Mutating an antibody Fv against YtcD

The target is YtcD, a putative HTH-type transcriptional regulator from Streptomyces.

Target sequence: MAHRRHDPNVCGVTAAIAVIEGKWKTTLLWLLESGPHRPAELRRKAPGLTEKVLTQALREMEADGLVDRRVYDVLPLKTEYALTAFGRELAEALSPLSDWGHRRLDRLAGPEAAVRTAS

Starting antibody, with heavy and light chains each numbered sequentially: VH: QVQLVESGGGVVQPGRSLRLSCAASGFTFSYYAMHWVRQTPDRGLEWVAIITAIENVLFYADSVKGRFTISRDNYKNTLYLQMNSLRAEDTAVYFCARGKLRGDYPGSLDYWGQGTLVTVSS VL: DIQMTQSPSTLSASVGDRVTITCRASQSIRSRLAWYQQKPGKAPKLLIYKASNLQTGVPSRFSGSGSGTEFTLTISGLQPDDFVTYYCLQYLGASTFGQGTKVEIK

Structure prediction before any mutation:
Amino acid sequence: MAHRRHDPNVCGVTAAIAVIEGKWKTTLLWLLESGPHRPAELRRKAPGLTEKVLTQALREMEADGLVDRRVYDVLPLKTEYALTAFGRELAEALSPLSDWGHRRLDRLAGPEAAVRTAS
Amino acid sequence: QVQLVESGGGVVQPGRSLRLSCAASGFTFSYYAMHWVRQTPDRGLEWVAIITAIENVLFYADSVKGRFTISRDNYKNTLYLQMNSLRAEDTAVYFCARGKLRGDYPGSLDYWGQGTLVTVSS
Amino acid sequence: DIQMTQSPSTLSASVGDRVTITCRASQSIRSRLAWYQQKPGKAPKLLIYKASNLQTGVPSRFSGSGSGTEFTLTISGLQPDDFVTYYCLQYLGASTFGQGTKVEIK
């Protein structure tokens, strides 16, 4: 999204959506909730996530203040990403929306009721 | 009714491979995260792996990382566990289980199969 | 992985008693905790999800509480069918069960 993500005249919901736009950012927030991850660990947990897409998503999330990049000066060199306090606040703020989304999926995915209405 | 039926268990020697299957019916399989859980009398329940619905995000227990691969085929409504480099400590009853959607992504486990026994011994 | 410490491992009680079982997580899991009941020879049954939400069809004598790192399952007025094994499960990331609690008749 090349439009003005930081426009002070947008509503708060629109501003929040702008920082989670794209296929992978909400998934990355979820993965990082349990602790810091190396990029290779994130890719192993999400096989459809290419190195290029991951690198760009993490760069954007870092620029938006959602994650910190941690570089450890040890052998071998170790790089991890972790949620910031602000990133954890966003993850918490998304919880009610996630609950709503899952209730919607429940309404579509009901076990026998959905199958029976097809007859 | 939700049904999960595991198959593919058996007796194998250490170092060999085995593939478990779980046939799902009675619900829209592609909407649900799916899990493998194993159980022994002495260690109780041990969660093994998850594959999420749309994103196919994978988590594994440390005890199986690098050896086991969870996968799914949404057209066949089937969950798989490929188990390589099997060890005696992998002996267990293996259950497949469905992640609960409602208010709980990726979810706790609301429906379970009957389990299939895997025995790894010389 | 997030470690779960469940206690006690065994609990003796009588029909009608009120009992509590605890689980402690090695780091905050917020409210991403479930409780399961398992009868011998059967698959586990979900009792409580999201720390305190009662699963549909589960009797109200079961209740859960806690958040962060400390969680409890309370059974008020034990029934004969409740003398079985209980497990907690954290599901914030790679999921982890507690070691289990066997509730035995005194």

All structures and binding outcomes here are computational predictions, and none comes from an assay.

The first step combines heavy Val57Glu, heavy Leu101His and light Arg30Asn, and scores below the starting design, our initial reference. Heavy Val57 rests against target Trp30, Lys45 and Ala46, heavy Leu101 grazes target His102, and light Arg30 forms salt bridges with target Glu33 and Glu92. The variant cannot be placed reliably. Burying a charge and removing salt bridges are both plausible costs, but they cannot be separated here.

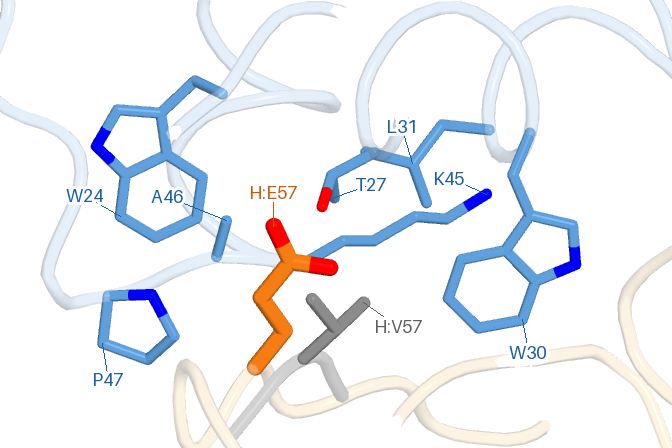
Heavy Val57Glu overlaid on the reference pose near target Trp30, Lys45 and Ala46, with the old side chain gray, the new one orange and target residues blue. In every panel, a dashed line is a polar contact in that particular model; the text follows the consensus of the predictions, so the two can differ.

Next come heavy Phe59Tyr, heavy Asp104Glu and light Leu92Phe, which together are expected to hurt. Heavy Phe59 lies against target Trp30, Leu31 and Lys45, and light Leu92 against target Glu33 and Ser34, while heavy Asp104 has no stable contact. An added hydroxyl or a bulkier ring may fit these sites poorly, though there is no dependable structure to check.

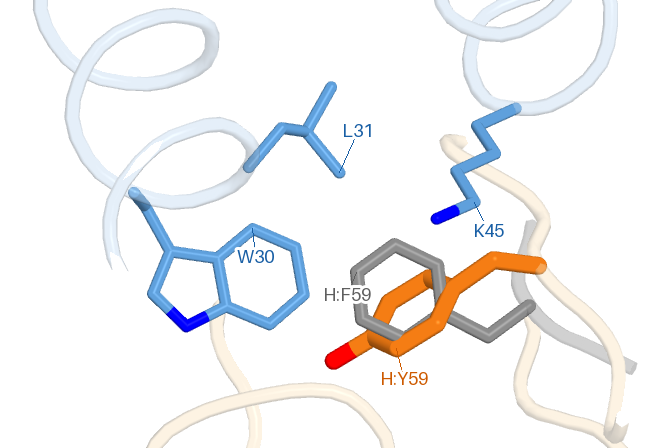
Heavy Phe59Tyr beside target Trp30, Leu31 and Lys45.

With heavy Arg102Tyr, heavy Gly103Ser and light Leu92Ile, the antibody is predicted to bind more weakly. In the reference, heavy Arg102 only brushes target His102 and Asp106, and heavy Gly103 has no regular partner. The new binding geometry is uncertain. Losing glycine could restrict the CDR-H3 loop, and isoleucine's different branching could disturb packing at target Glu33 and Ser34.

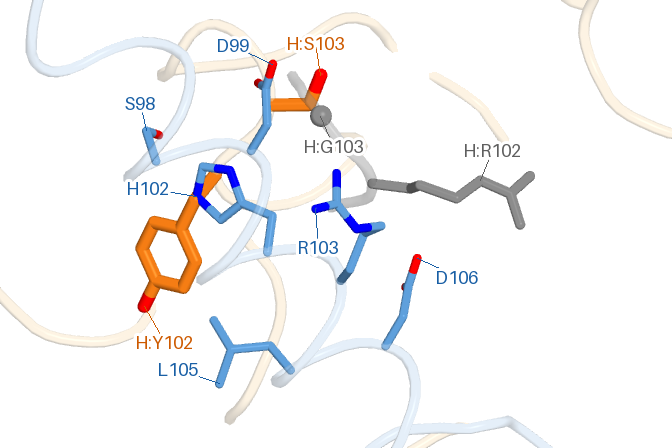
Heavy Arg102Tyr and Gly103Ser overlaid on the reference pose near target Asp99, His102 and Asp106.

Pairing heavy Arg102Tyr with heavy Tyr105Phe leaves predicted binding about the same, so the reference stays. Heavy Tyr102 meets target Arg103 and hydrogen-bonds to target Asp106, which also gains a bond from heavy Tyr32. Heavy Phe105 lies on target Trp30 as the tyrosine does, suggesting that the ring is enough for this contact.

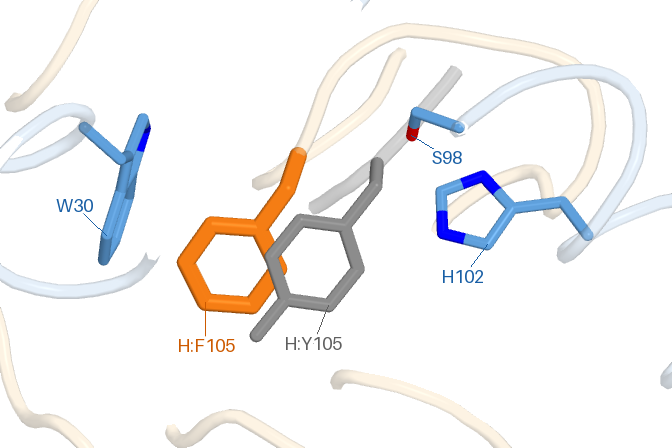
Heavy Tyr105Phe with target Trp30, Ser98 and His102.

Heavy Glu55Pro, Val57Leu and Asp104Met together score about level with the reference and are not kept. Heavy Pro55 retains the contact with target Trp24, heavy Leu57 touches target Thr27, Trp30 and Ala46, and heavy Met104 reaches target Thr26 and Thr27. Heavy Arg102 also gains a salt bridge to target Asp106. These nonpolar replacements seem tolerated, but added contacts need not improve a prediction.

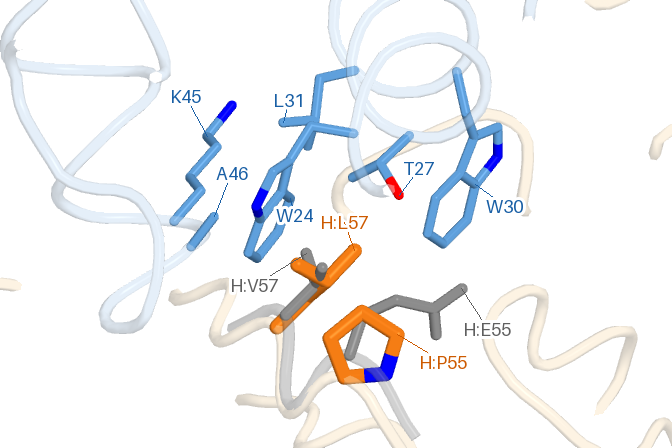
Heavy Val57Leu and Glu55Pro near target Trp24, Thr27, Trp30 and Ala46.

For heavy Gly103Ser with light Gly93Leu, the predicted effect is negative. Light Gly93, in CDR-L3, just skims target Ser34, and heavy Gly103 makes no lasting contact. The variant has no trustworthy placement. Either glycine may matter for its small size or backbone freedom, which contacts alone would not reveal.

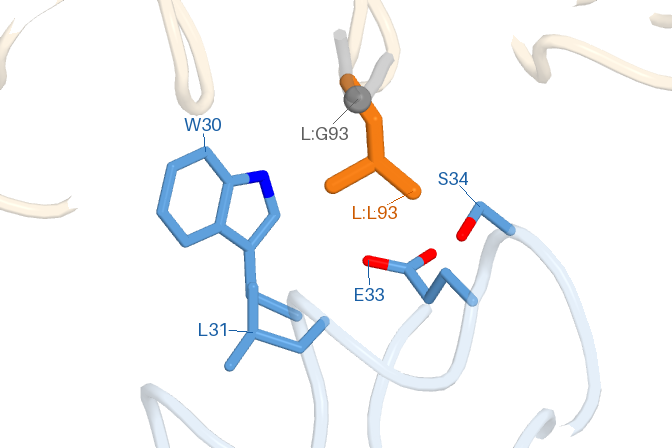
Light Gly93Leu near target Trp30, Glu33 and Ser34.

Heavy Glu55Leu and Gly107Asn are expected to help, and this pair becomes the reference. In CDR-H2, heavy Glu55 touches only target Trp24, whereas the leucine covers target Lys23 as well. Leucine plausibly suits the indole ring and the lysine's hydrocarbon stem. Heavy position 107 has no steady contact before or after, but heavy Arg102 gains a salt bridge to target Asp106, so the asparagine might contribute through loop shape.

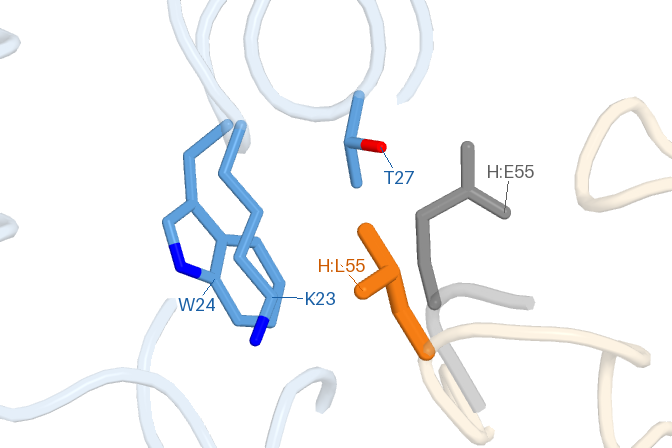
Heavy Glu55Leu beside target Lys23, Trp24 and Thr27.

On this background, heavy Lys100Ser, Asp104Phe and Leu109Phe score below the reference. Where heavy Asp104 grazes target Trp30, the phenylalanine settles against target Thr26 and Leu94 and makes a backbone hydrogen bond to target Ser95. Heavy positions 100 and 109 remain without stable contacts. The antibody shifts, however, and heavy Arg102 loses its bonds to target Asp106 and the backbone of target Leu105, which may outweigh the new packing.

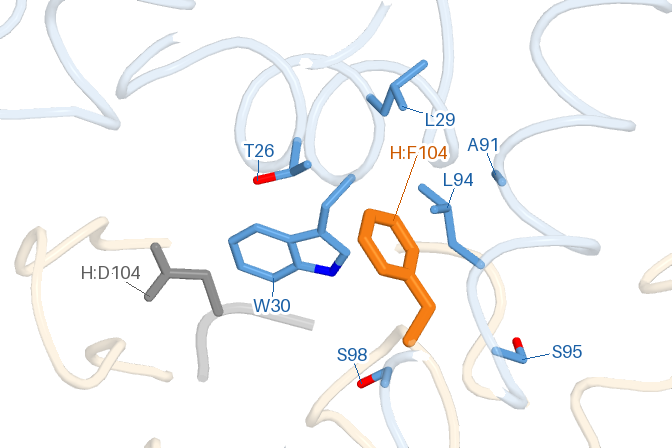
Heavy Asp104Phe near target Thr26, Leu94 and Ser95, with the reference overlaid on the new pose.

The step with heavy Val57Gln and Asp104Phe is predicted to bind far more weakly. It removes the valine that sits on target Trp30 and Lys45, and no convincing complex emerges. A polar amide at that nonpolar contact is a reasonable suspect, although the phenylalanine may share the cost.

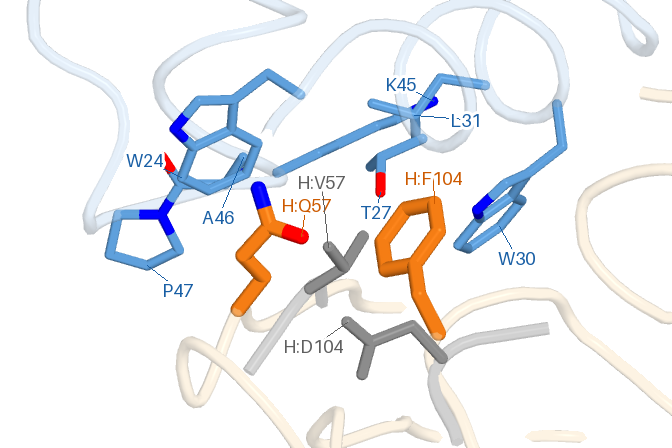
Heavy Val57Gln and Asp104Phe overlaid on the reference pose, with target Trp30, Leu31 and Lys45.

Heavy Leu55Asp, heavy Arg102Tyr and light Leu92Ile have a strongly negative predicted effect. With the variant's placement unresolved, only the old contacts offer clues. Aspartate brings charge to the leucine's site on target Lys23 and Trp24, tyrosine cannot keep the salt bridge to target Asp106, and isoleucine may alter the fit at target Glu33.

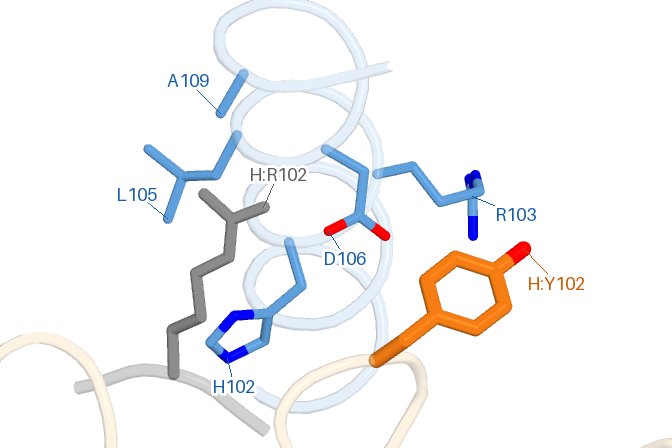
Heavy Arg102Tyr overlaid on the reference pose near target His102, Leu105 and Asp106.

Heavy Asp104Phe alone is expected to hurt. Like the aspartate, the ring only brushes target Trp30, while heavy Tyr31 gains a contact with target Ala109. These contacts do not explain the decline.

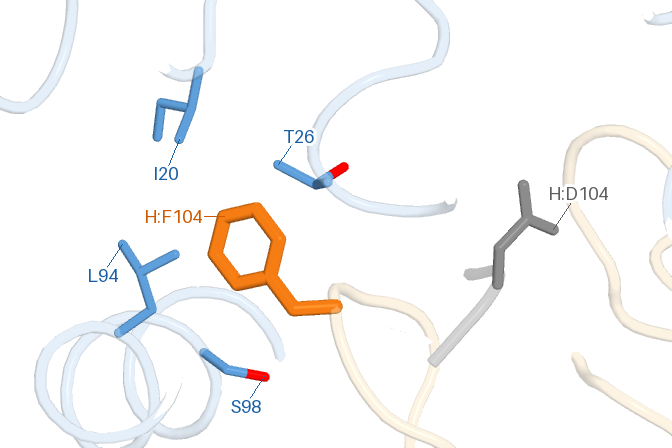
Heavy Asp104Phe with target Thr26, Leu94 and Ser98, the reference overlaid on the new pose.

Heavy Ala53Gly, Lys100Ser and Asp104Phe score above the reference, and all three are carried forward. Heavy positions 53 and 100 have no steady contacts before or after, yet the antibody repositions, leaving heavy Phe104 lightly touching target Glu33, Ala91, Ser95 and Ser98. Heavy Ile50 now meets target Trp30, and heavy Tyr31 and Leu101 take over from heavy Arg102 on target Leu105. Since the phenylalanine is unfavorable alone, and also with heavy Lys100Ser and Leu109Phe, the gain seems to depend on the combination, perhaps through altered loop shapes.

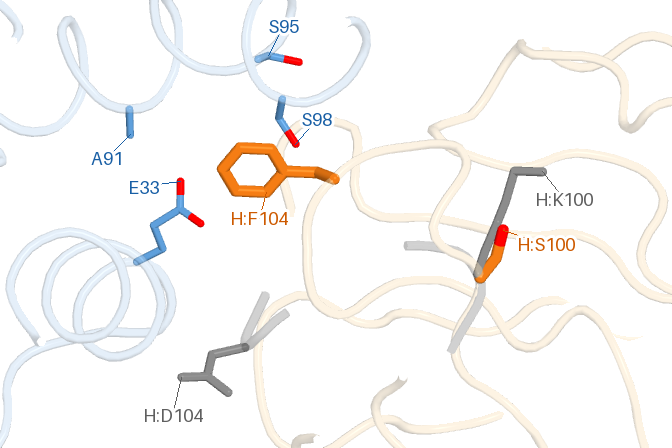
Heavy Asp104Phe and Lys100Ser with target Glu33, Ala91, Ser95 and Ser98, the previous reference overlaid on the new pose.

The single mutation heavy Val57Glu scores far below the new reference. The valine nestles against target Trp30 and Leu31, and the glutamate variant has no reliable placement. This isolates position 57: the site appears to need a nonpolar side chain, consistent with the tolerated leucine and the unfavorable glutamine variant.

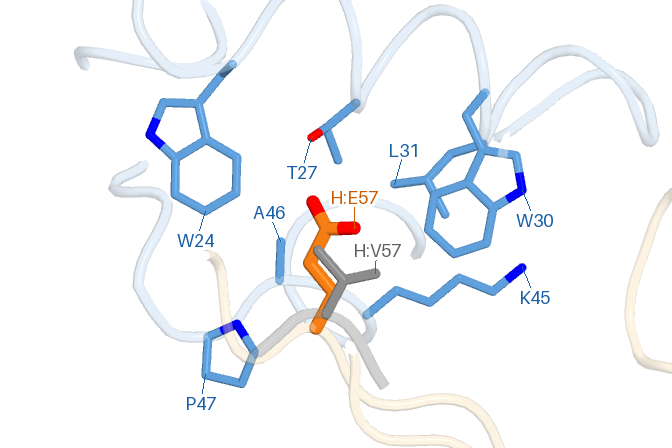
Heavy Val57Glu overlaid on the reference pose near target Trp30, Leu31 and Lys45.

With heavy Leu101Tyr, the antibody is predicted to bind more tightly, and the mutation is kept. The leucine contacts target His102 and Leu105, with a backbone hydrogen bond to the histidine; the tyrosine's backbone bonds to target Ser98 instead. Heavy Phe104 now packs against target Ala91, heavy Tyr105 hydrogen-bonds to target Glu33, and light Arg32 forms a salt bridge with target Glu92. The benefit may therefore come from reseating the loop more than from the new ring's own contacts.

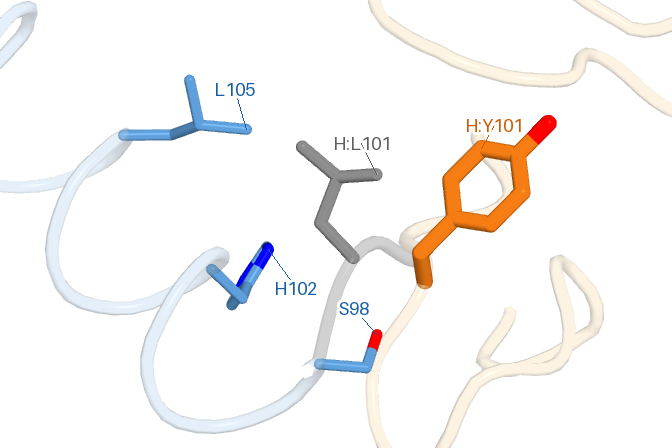
Heavy Leu101Tyr near target Ser98, His102 and Leu105.

This last variant is the best overall and is predicted to bind far more tightly than the start, with a confidently modelled interface. It carries heavy Ala53Gly, Glu55Leu, Lys100Ser, Leu101Tyr, Asp104Phe and Gly107Asn, with the light chain unchanged.

Final sequence: VH: QVQLVESGGGVVQPGRSLRLSCAASGFTFSYYAMHWVRQTPDRGLEWVAIITGILNVLFYADSVKGRFTISRDNYKNTLYLQMNSLRAEDTAVYFCARGSYRGFYPNSLDYWGQGTLVTVSS VL: DIQMTQSPSTLSASVGDRVTITCRASQSIRSRLAWYQQKPGKAPKLLIYKASNLQTGVPSRFSGSGSGTEFTLTISGLQPDDFVTYYCLQYLGASTFGQGTKVEIK

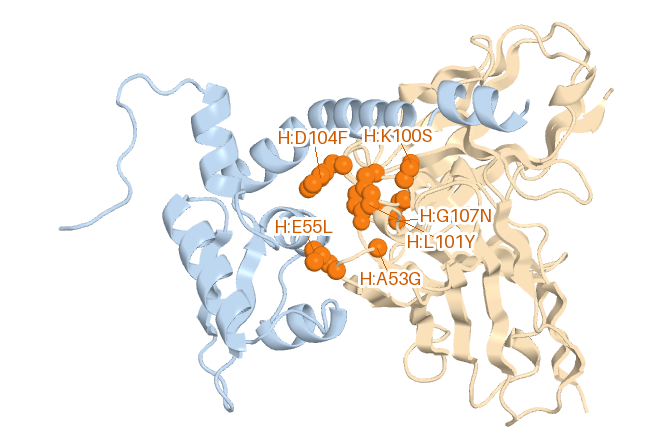
The final complex, with the target pale blue, the antibody pale orange and side chains that differ from the start as orange spheres.

The predictions favor a nonpolar and aromatic cluster around target Trp30, supplied by heavy Ile50, Thr52, Val57, Phe59, Phe104, Tyr105 and Pro106. Beside it, they favor leucine at heavy 55 against target Lys23 and Trp24, and retain the backbone hydrogen bond between heavy Leu58 and target Lys45. In CDR-H3, the preferred design offers backbone hydrogen bonds to target Ser98 and Asp99 and places heavy Arg102 on target His102. Positive side chains at light 30, 32 and 50 complement target Glu33 and Glu92, while light Leu92 covers target Glu33 and Ser34.

The clearest thing to avoid is a negative charge at heavy 57, and probably polar side chains there generally. The predictions also lean against aspartate at heavy 55 and against replacing heavy Gly103, light Leu92 or light Gly93, although that evidence comes only from combined mutations. Phenylalanine at heavy 104 is favored only alongside suitable changes in the surrounding loops.